Antibody substitutions against an HTH cro/C1-type domain protein

One aspartate stands out in this site: it sits on a helix, next to an arginine, and both CDR-H1 and CDR-H2 of the starting antibody Fv hydrogen-bond to it. The target is an HTH cro/C1-type domain-containing protein from Eubacteriales, possibly just one domain of it. Every structure and binding outcome here is a computational prediction rather than a measurement.

Target sequence: METITTGKRLKALREDRGLSQSQLAKKADINSRVLQTYEQDDRDIAGAKLKTLLKVCVALECRLEDIVTDDETLALIAAYNRR

Starting Fv: VH: QVQLPESGPRLVKPSETLSLTCSVSGESISNSLAQWTWIRQHPGKGLEWIGNIRHSGNSNYSPSLKTRLTISIDTSKNQFYLRLNSATAADTAVYYCARSRLVFTEIHGYASIMDVWGQGTTVTVSS VL: DIVMTQSPLSLPVTPGEPASISCRSSQSLVDSDNINRLDWYLQKPGQSPQLLIYLASVRASGVPDRFSGSGSGTYFTLKISRVEAEDVGVYYCMQSLDMPRTFGQGTKVEIK

Modelled complex:
């Protein structure tokens, strides 16, 4: 069984915060069409530039592990947090 | 185990402020997937959603209460609060705190569910 | 605000028999992903509410399979296939599509 995608997690968090795609794009200072491609899973936000991913997490007031789904990346985040 | 005990005065005089505290134990209130929620239940009636707050301080209020309502959060104390000004007898109810949590599911994508509730505290507004 | 209306408001039952509760909403509860944002709660006597069903038909963890939810759009049903004594209490539907969240009036299920 597949886990929910990064795009669907991103959409869920955005809607849970009551933000439109354009509102989140403005708040995160990123391109609205690029945000759209992340939510549609056309591009994986977990592979975006670190600054882009962090800007989105700051705007959503969430953690990296709320969006990323890959077990290896989650393990690295956990290891990083233990430093 | 996450628990949400409510506390505060049981009796509030008309025109005074109803103030309640929800103490969160068993997890950090800074949970980014949570909306910390107040619900009330009037005598002999059903449940009424009052409002919620996130760890960031962002809140949503029931439109019927919005002008009198403040919900606040103190992440250092792991608590969130209800303040309802200008109380009337219509505010007499059992008050619950609850955690509404974003869950991800493979079949339906995601849901926001109130999966943990406090035990409830009765507040009476009376002379 | 989305108005939620339950029927019946009182439901006396005989243990072992089925029970059915309906919930109607003043507008469709279908979101942009075609998901029905309707939840059911049970409040047993002297207890806080507990989640039974979410997204119209998904049972919460630990909820017995005699409980089932169905429906779509503006009309939803909770069914108990064989009522047990522990199932008494007040059942509430709640819409989770829009803010503010709104509940039905409740259906009191009791043993006759």
């Amino acid at each position: 069984m597949e886990t929910i995608t990064t795009g669907k997690r991103l959409k869920a968090l955005r809607e849970d915060r009551g933000l439109s795609q354009s509102q989140l794009a403005k708040k995160a200072d990123i391109n609205s069409r690029v945000l759209q491609t992340y939510e549609q899973d056309d591009r994986d936000i977990a592979g975006a530039k670190l600054k882009t991913l962090l800007k989105v997490c700051v705007a959503l007031e969430c953690r990296l592990e709320d969006i990323v789904t890959d077990d290896e990346t989650l393990a690295l985040i956990a290891a990083y947090n233990r430093r | 185990q996450v628990q949400l005990p409510e506390s505060g005065p049981r009796l509030v005089k008309p025109s005074e402020t109803l103030s309640l505290t929800c103490s969160v134990s068993g997890e950090s209130i800074s949970n980014s997937l949570a909306q910390w929620t107040w619900i009330r239940q009037h005598p002999g009636k059903g449940l009424e959603w009052i409002g919620n707050i996130r760890h960031s301080g962002n809140s949503n209020y029931s439109p019927s209460l919005k002008t009198r309502l403040t919900i606040s959060i103190d992440t250092s104390k792991n608590q969130f609060y209800l303040r309802l000004n200008s109380a009337t007898a219509a505010d007499t109810a059992v008050y619950y705190c609850a955690r509404s949590r974003l869950v991800f599911t493979e079949i339906h994508g995601y849901a926001s569910i109130m999966d943990v509730w406090g035990q409830g505290t009765t507040v009476t507004v009376s002379s | 605000d989305i108005v939620m209306t339950q029927s019946p408001l009182s439901l006396p039952v005989t243990p072992g028999e089925p029970a059915s509760i309906s919930c109607r909403s003043s507008q469709s509860l279908v979101d942009s992903d075609n998901i029905n944002r309707l939840d059911w709660y049970l409040q047993k006597p002297g207890q806080s509410p507990q989640l039974l069903i979410y997204l119209a038909s998904v049972r919460a963890s630990g909820v017995p399979d005699r409980f089932s939810g169905s429906g779509s759009g503006t009309y939803f049903t909770l069914k108990i296939s064989r009522v047990e004594a522990e199932d008494v209490g007040v059942y509430y539907c709640m819409q989770s599509l829009d803010m503010p969240r709104t509940f039905g009036q409740g259906t009191k299920v009791e043993i006759k």

H: and L: mark the antibody's heavy and light chains, each numbered sequentially, and unprefixed residues belong to the target. The aspartate is D16, in a helical stretch with R9, K11, A12, L13, E15 and R17. Other contacts involve I4, the E61–R63 loop and helical D66. Each variant is built on the template, meaning the best design so far, and compared with it.

1. H:R54E/H:F104E/L:S32H. H:R54 forms a salt bridge with D16 and lies against R17, H:F104 packs against I4, R9 and A12, and L:S32 grazes K11 and E15. Computed binding goes down sharply, and the template stays. No reliable pose emerges. Plausibly, one new carboxylate is repelled by D16 and E61 while the other spoils a nonpolar contact.

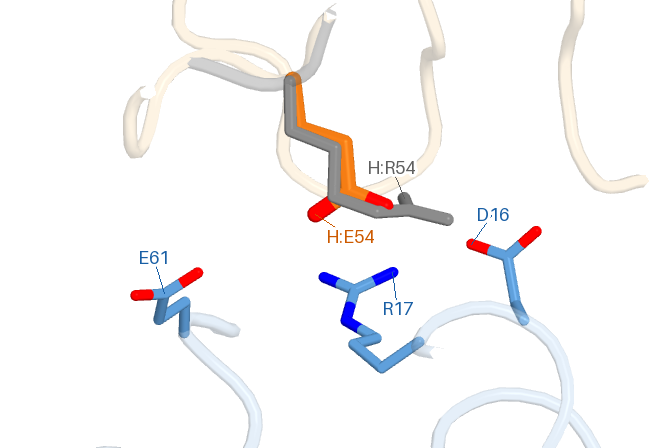
H:R54E laid onto the template's pose near D16, R17 and E61, with the old side chain gray, the new one orange and target residues blue. Dashes in these pictures mark polar contacts in a single prediction; the discussion ignores those that don't recur across predictions.

2. H:S32Y/H:L102N. In CDR-H1, H:S32 touches C62 and hydrogen-bonds to D66 and, through backbone, to R17. In CDR-H3, H:L102 rests on A12, L13 and D16. This pair comes out far behind in the prediction and is dropped. The complex cannot be placed with confidence. Tyrosine may be too big for the serine's spot, and asparagine too polar for the leucine's.

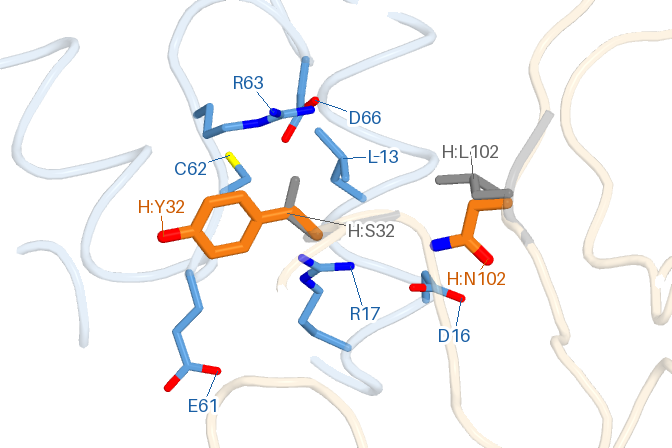
H:S32Y/H:L102N laid onto the template's pose, with L13, D16, R17, the E61–R63 loop and D66.

3. H:S56D/H:S112T/L:S32T. H:S56 hydrogen-bonds to E61 and packs against it, while H:S112 only brushes D16 and L:S32 brushes K11 and E15. Computed binding goes down a long way, leaving the template unchanged. With no dependable pose, my best guess is repulsion between H:D56 and E61, though either threonine could contribute.

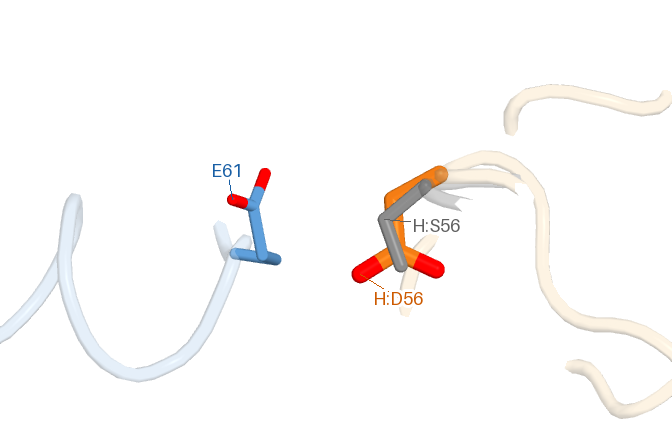
H:S56D beside E61.

4. H:H55Y/H:S100Q. H:H55 in CDR-H2 just reaches E61, and H:S100 in CDR-H3 has no lasting target contact. The variant comes out ahead in the prediction and becomes the template. H:Y55 lightly touches E61, C62 and R63, H:Q100 still makes no steady contact, and H:S30 gains a backbone hydrogen bond to R63. The larger ring may help settle the antibody against this loop, but an indirect effect of the glutamine is also possible.

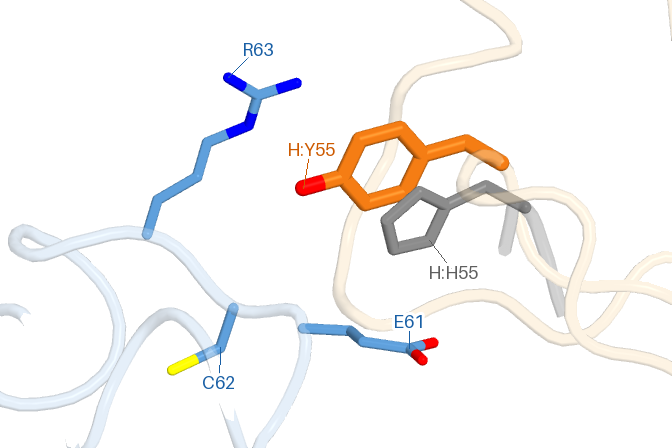
H:H55Y beside E61, C62 and R63.

5. H:Q35K/H:S56T/H:N58T. In this template H:Q35 only skims D16, while H:S56 and H:N58 both hydrogen-bond to and pack against E61. Computed binding goes up, and all three substitutions carry forward. H:K35 forms a salt bridge with D16 and hydrogen-bonds to its backbone, and both threonines keep the hydrogen bonds to E61. H:R54 switches its salt bridge from D16 to E61. Giving each acid its own positive partner probably helps, though the substitutions are not tested separately.

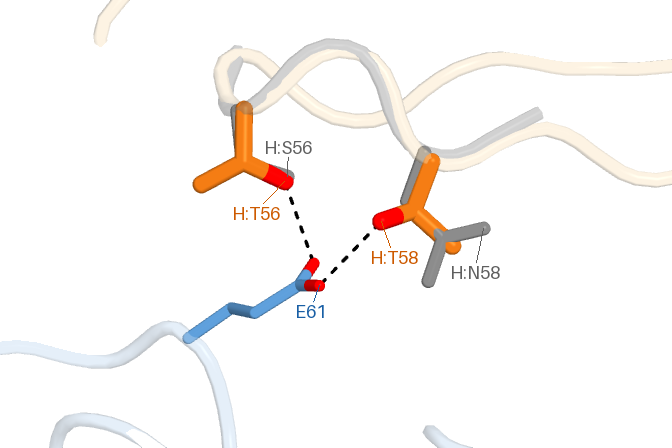
H:S56T/H:N58T around E61.

6. H:R54L/L:D98S. H:R54 now pairs with E61 but also presses against the like-charged R17. L:D98 in CDR-L3 has no persistent target contact. In the prediction this variant comes out ahead, so it is the new template. H:L54 packs against R17 and E61, H:K35 gains packing on D16 and H:T58 on E61, and H:S32 loses touch with C62. L:S98 stays off the target. Leucine can cover the aliphatic parts of R17 and E61 without repelling either, which may outweigh the lost salt bridge. Removing the light-chain acid could also matter.

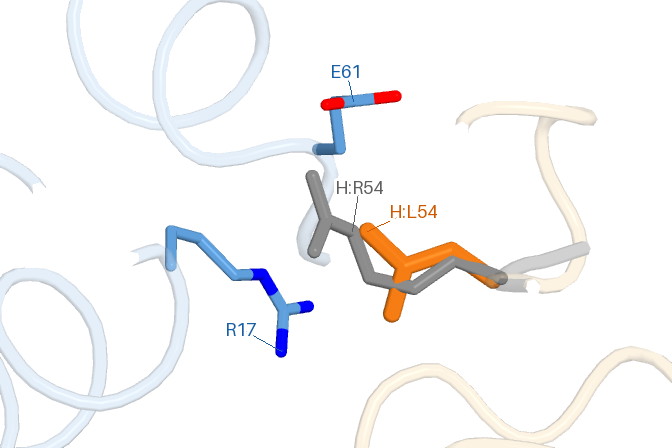
H:R54L with R17 and E61.

7. H:L33E/H:L102F. H:L33 lies against D66, and H:L102 against L13 and D16. Computed binding goes down steeply, and neither substitution is kept. H:E33 puts a negative charge next to D66, the likeliest problem. H:F102 contacts A12, L13 and D16, so the ring reaches the helix, although it may fit less well than leucine.

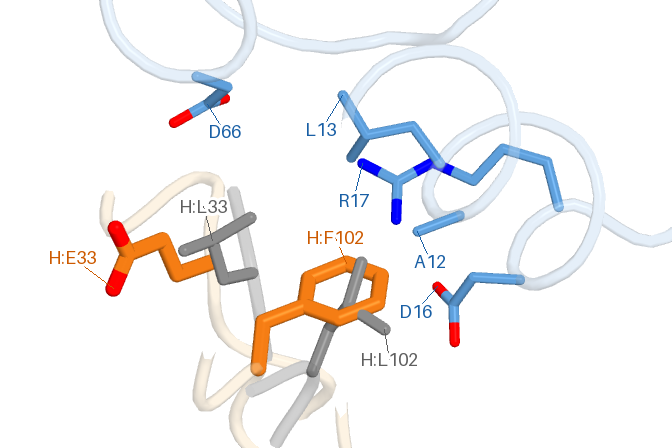
H:L33E/H:L102F among A12, L13, D16, R17 and D66.

8. H:Y55Q/H:T56N/L:S32E. H:Y55 by now packs against R63, H:T56 hydrogen-bonds to and leans on E61, and L:S32 grazes K11 and E15. The set comes out far behind in the prediction and is discarded. H:N56 preserves the E61 contacts, but H:Q55 leaves R63, and L:E32 sits near the like-charged E15. Packing is also lost between H:K35 and D16 and between H:L54 and E61. The missing ring and the added repulsion are both reasonable suspects.

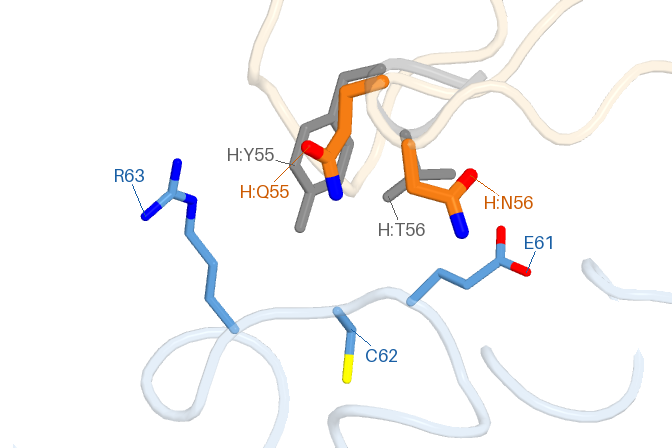
H:Y55Q/H:T56N along E61, C62 and R63.

9. H:F104L/H:S112F/L:S32R. H:F104 covers I4, R9 and A12, whereas H:S112 has only glancing contact with D16, as L:S32 does with K11 and E15. There is a large drop in computed binding, so the template holds. H:L104 keeps I4 and R9 but misses A12, and L:R32 finds no steady partner. H:F112 packs against D16 while H:L102 loses that contact, suggesting that the new ring crowds its neighbor.

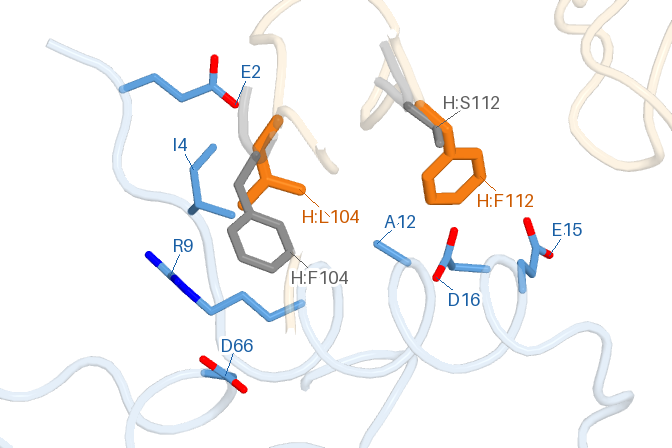
H:F104L/H:S112F with target residues including I4, R9, A12 and D16.

10. H:K35Q/H:T105S. H:K35 packs against D16 and forms a salt bridge with it, and H:T105 brushes I4. Computed binding goes down, and the template is retained. H:Q35 hydrogen-bonds to D16's side chain and backbone, and H:S105 grazes E2. New hydrogen bonds also link H:E106 to T3 and L:S32 to E15. These neutral contacts apparently do not make up for the charge pair, though the serine may share the cost.

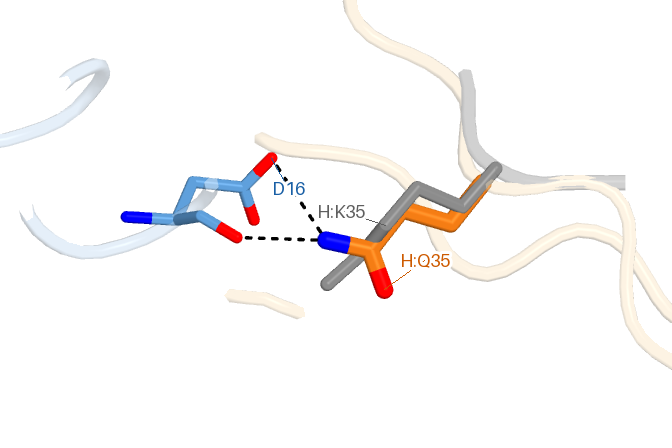
H:K35Q facing D16.

11. H:S30Q/H:K35I. H:S30 makes a backbone hydrogen bond to R63, and H:K35 is paired with D16. The result comes out behind in the prediction and is set aside. H:Q30 keeps the backbone bond, but H:I35 hardly reaches D16. H:S112 picks up a hydrogen bond to D16, and H:Y55 loses its packing on R63. Two variants without the lysine now trail, which supports a role for its charge.

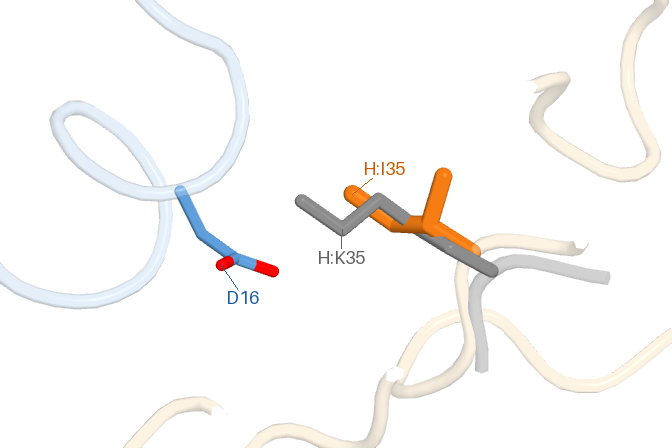
H:K35I facing D16.

12. H:T58S/H:F104A. H:T58 hydrogen-bonds to and packs against E61, and H:F104 spans I4, R9 and A12. Computed binding goes down, with no change of template. H:S58 keeps only the hydrogen bond, and H:A104 scarcely touches I4. H:Y110 gains contact with I4 and R9 but gives up its hydrogen bond to E15. Both substitutions remove nonpolar surface, and the tyrosine seems to fill in only partly.

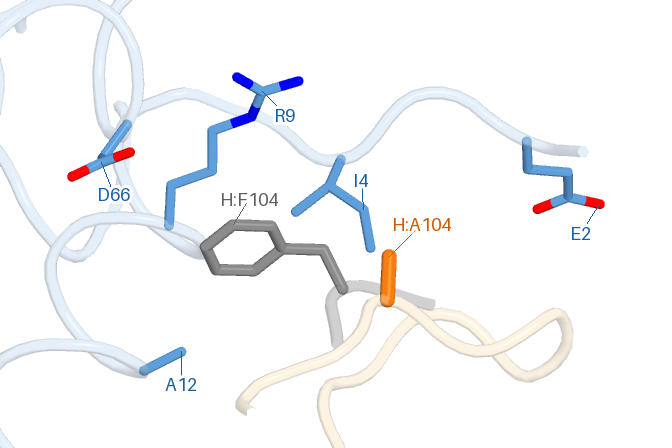
H:F104A with target residues including I4, R9 and A12.

13. H:L33I/H:Y110F. H:L33 rests on D66, while H:Y110 packs against A12 and hydrogen-bonds to E15. These conservative substitutions come out behind in the prediction and are not carried forward. H:I33 only skims L13 and D66. H:F110 packs against A12 and E15 but has no hydroxyl to offer the acid. Either the looser fit or the lost hydrogen bond could explain it.

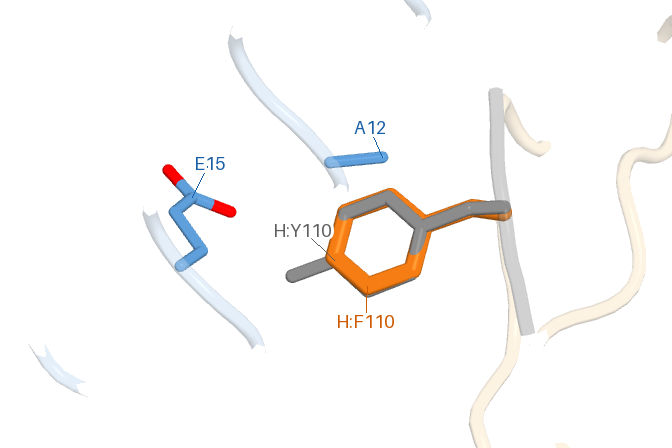
H:Y110F next to A12 and E15.

14. H:S112Y/L:D33E. H:S112 just touches D16, and L:D33 in CDR-L1 forms a salt bridge with K11, close to E15. Computed binding goes down markedly, and the template stands. The new contacts look attractive: L:E33 pairs with both K8 and K11, and H:Y112 packs against D16 and hydrogen-bonds to the A12 backbone. However, H:L102 loses D16 and H:F104 loses A12. As in variant 9, a ring at H:112 may disturb the existing CDR-H3 packing.

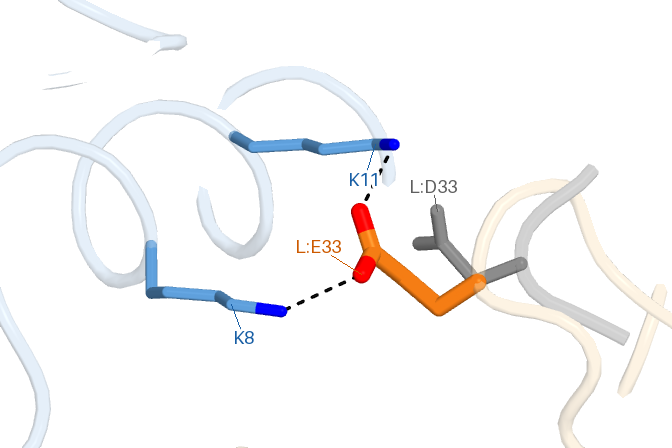
L:D33E with K8 and K11.

15. H:Y55M/H:L102Y/H:G109N. H:Y55 lies against R63, H:L102 against L13 and D16, and H:G109 barely reaches I4. The prediction puts this variant far behind, and it is not adopted. No trustworthy pose is available to show why. Tyrosine may overfill the leucine's space, methionine lacks the ring that meets R63, and replacing glycine may strain CDR-H3.

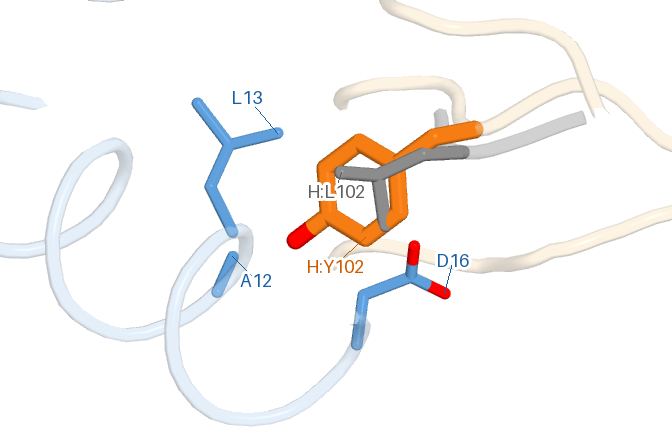
H:L102Y near A12, L13 and D16.

The best design overall is variant 6, which carries H:Q35K/H:R54L/H:H55Y/H:S56T/H:N58T/H:S100Q/L:D98S. It comes out far ahead of the starting Fv in the prediction, with a confidently modelled interface.

Final Fv: VH: QVQLPESGPRLVKPSETLSLTCSVSGESISNSLAKWTWIRQHPGKGLEWIGNILYTGTSNYSPSLKTRLTISIDTSKNQFYLRLNSATAADTAVYYCARQRLVFTEIHGYASIMDVWGQGTTVTVSS VL: DIVMTQSPLSLPVTPGEPASISCRSSQSLVDSDNINRLDWYLQKPGQSPQLLIYLASVRASGVPDRFSGSGSGTYFTLKISRVEAEDVGVYYCMQSLSMPRTFGQGTKVEIK

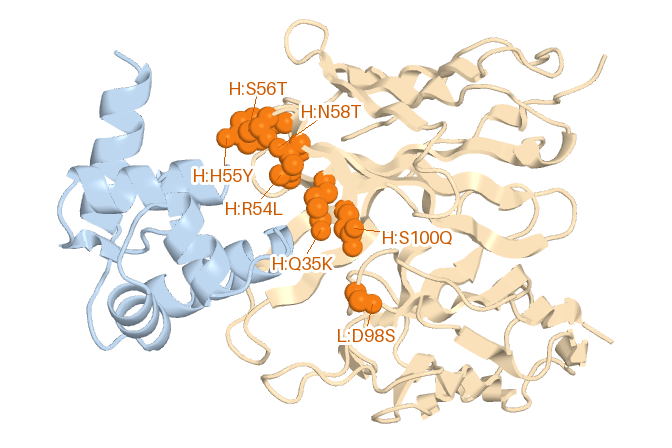
The whole final complex, with the target pale blue, the antibody pale orange and side chains that differ from the start as orange spheres.

So what does this target want? Since substitutions always come in groups, the preferences at individual positions are inferences. The predictions favor lysine at H:35 to pair with D16, leucine at H:54 across R17 and E61, tyrosine at H:55 against R63, and threonines at H:56 and H:58 that both hydrogen-bond to and pack against E61. In CDR-H1 they favor keeping the small H:S32 and the nonpolar H:L33 at D66. Along the helix they favor leucine at H:102 on L13 and D16, phenylalanine at H:104 over I4, R9 and A12, tyrosine at H:110 with its hydroxyl on E15, and aspartate at L:33 opposite K11.

The predictions disfavor variants that add acids near E15, D16, E61 or D66, put rings at H:32, H:102 or H:112, or shrink H:104. Every variant that alters L:S32 also trails badly, though other substitutions could be responsible. Above all, the predictions favor preserving the D16 charge pair and the CDR-H3 packing over collecting extra contacts at their expense.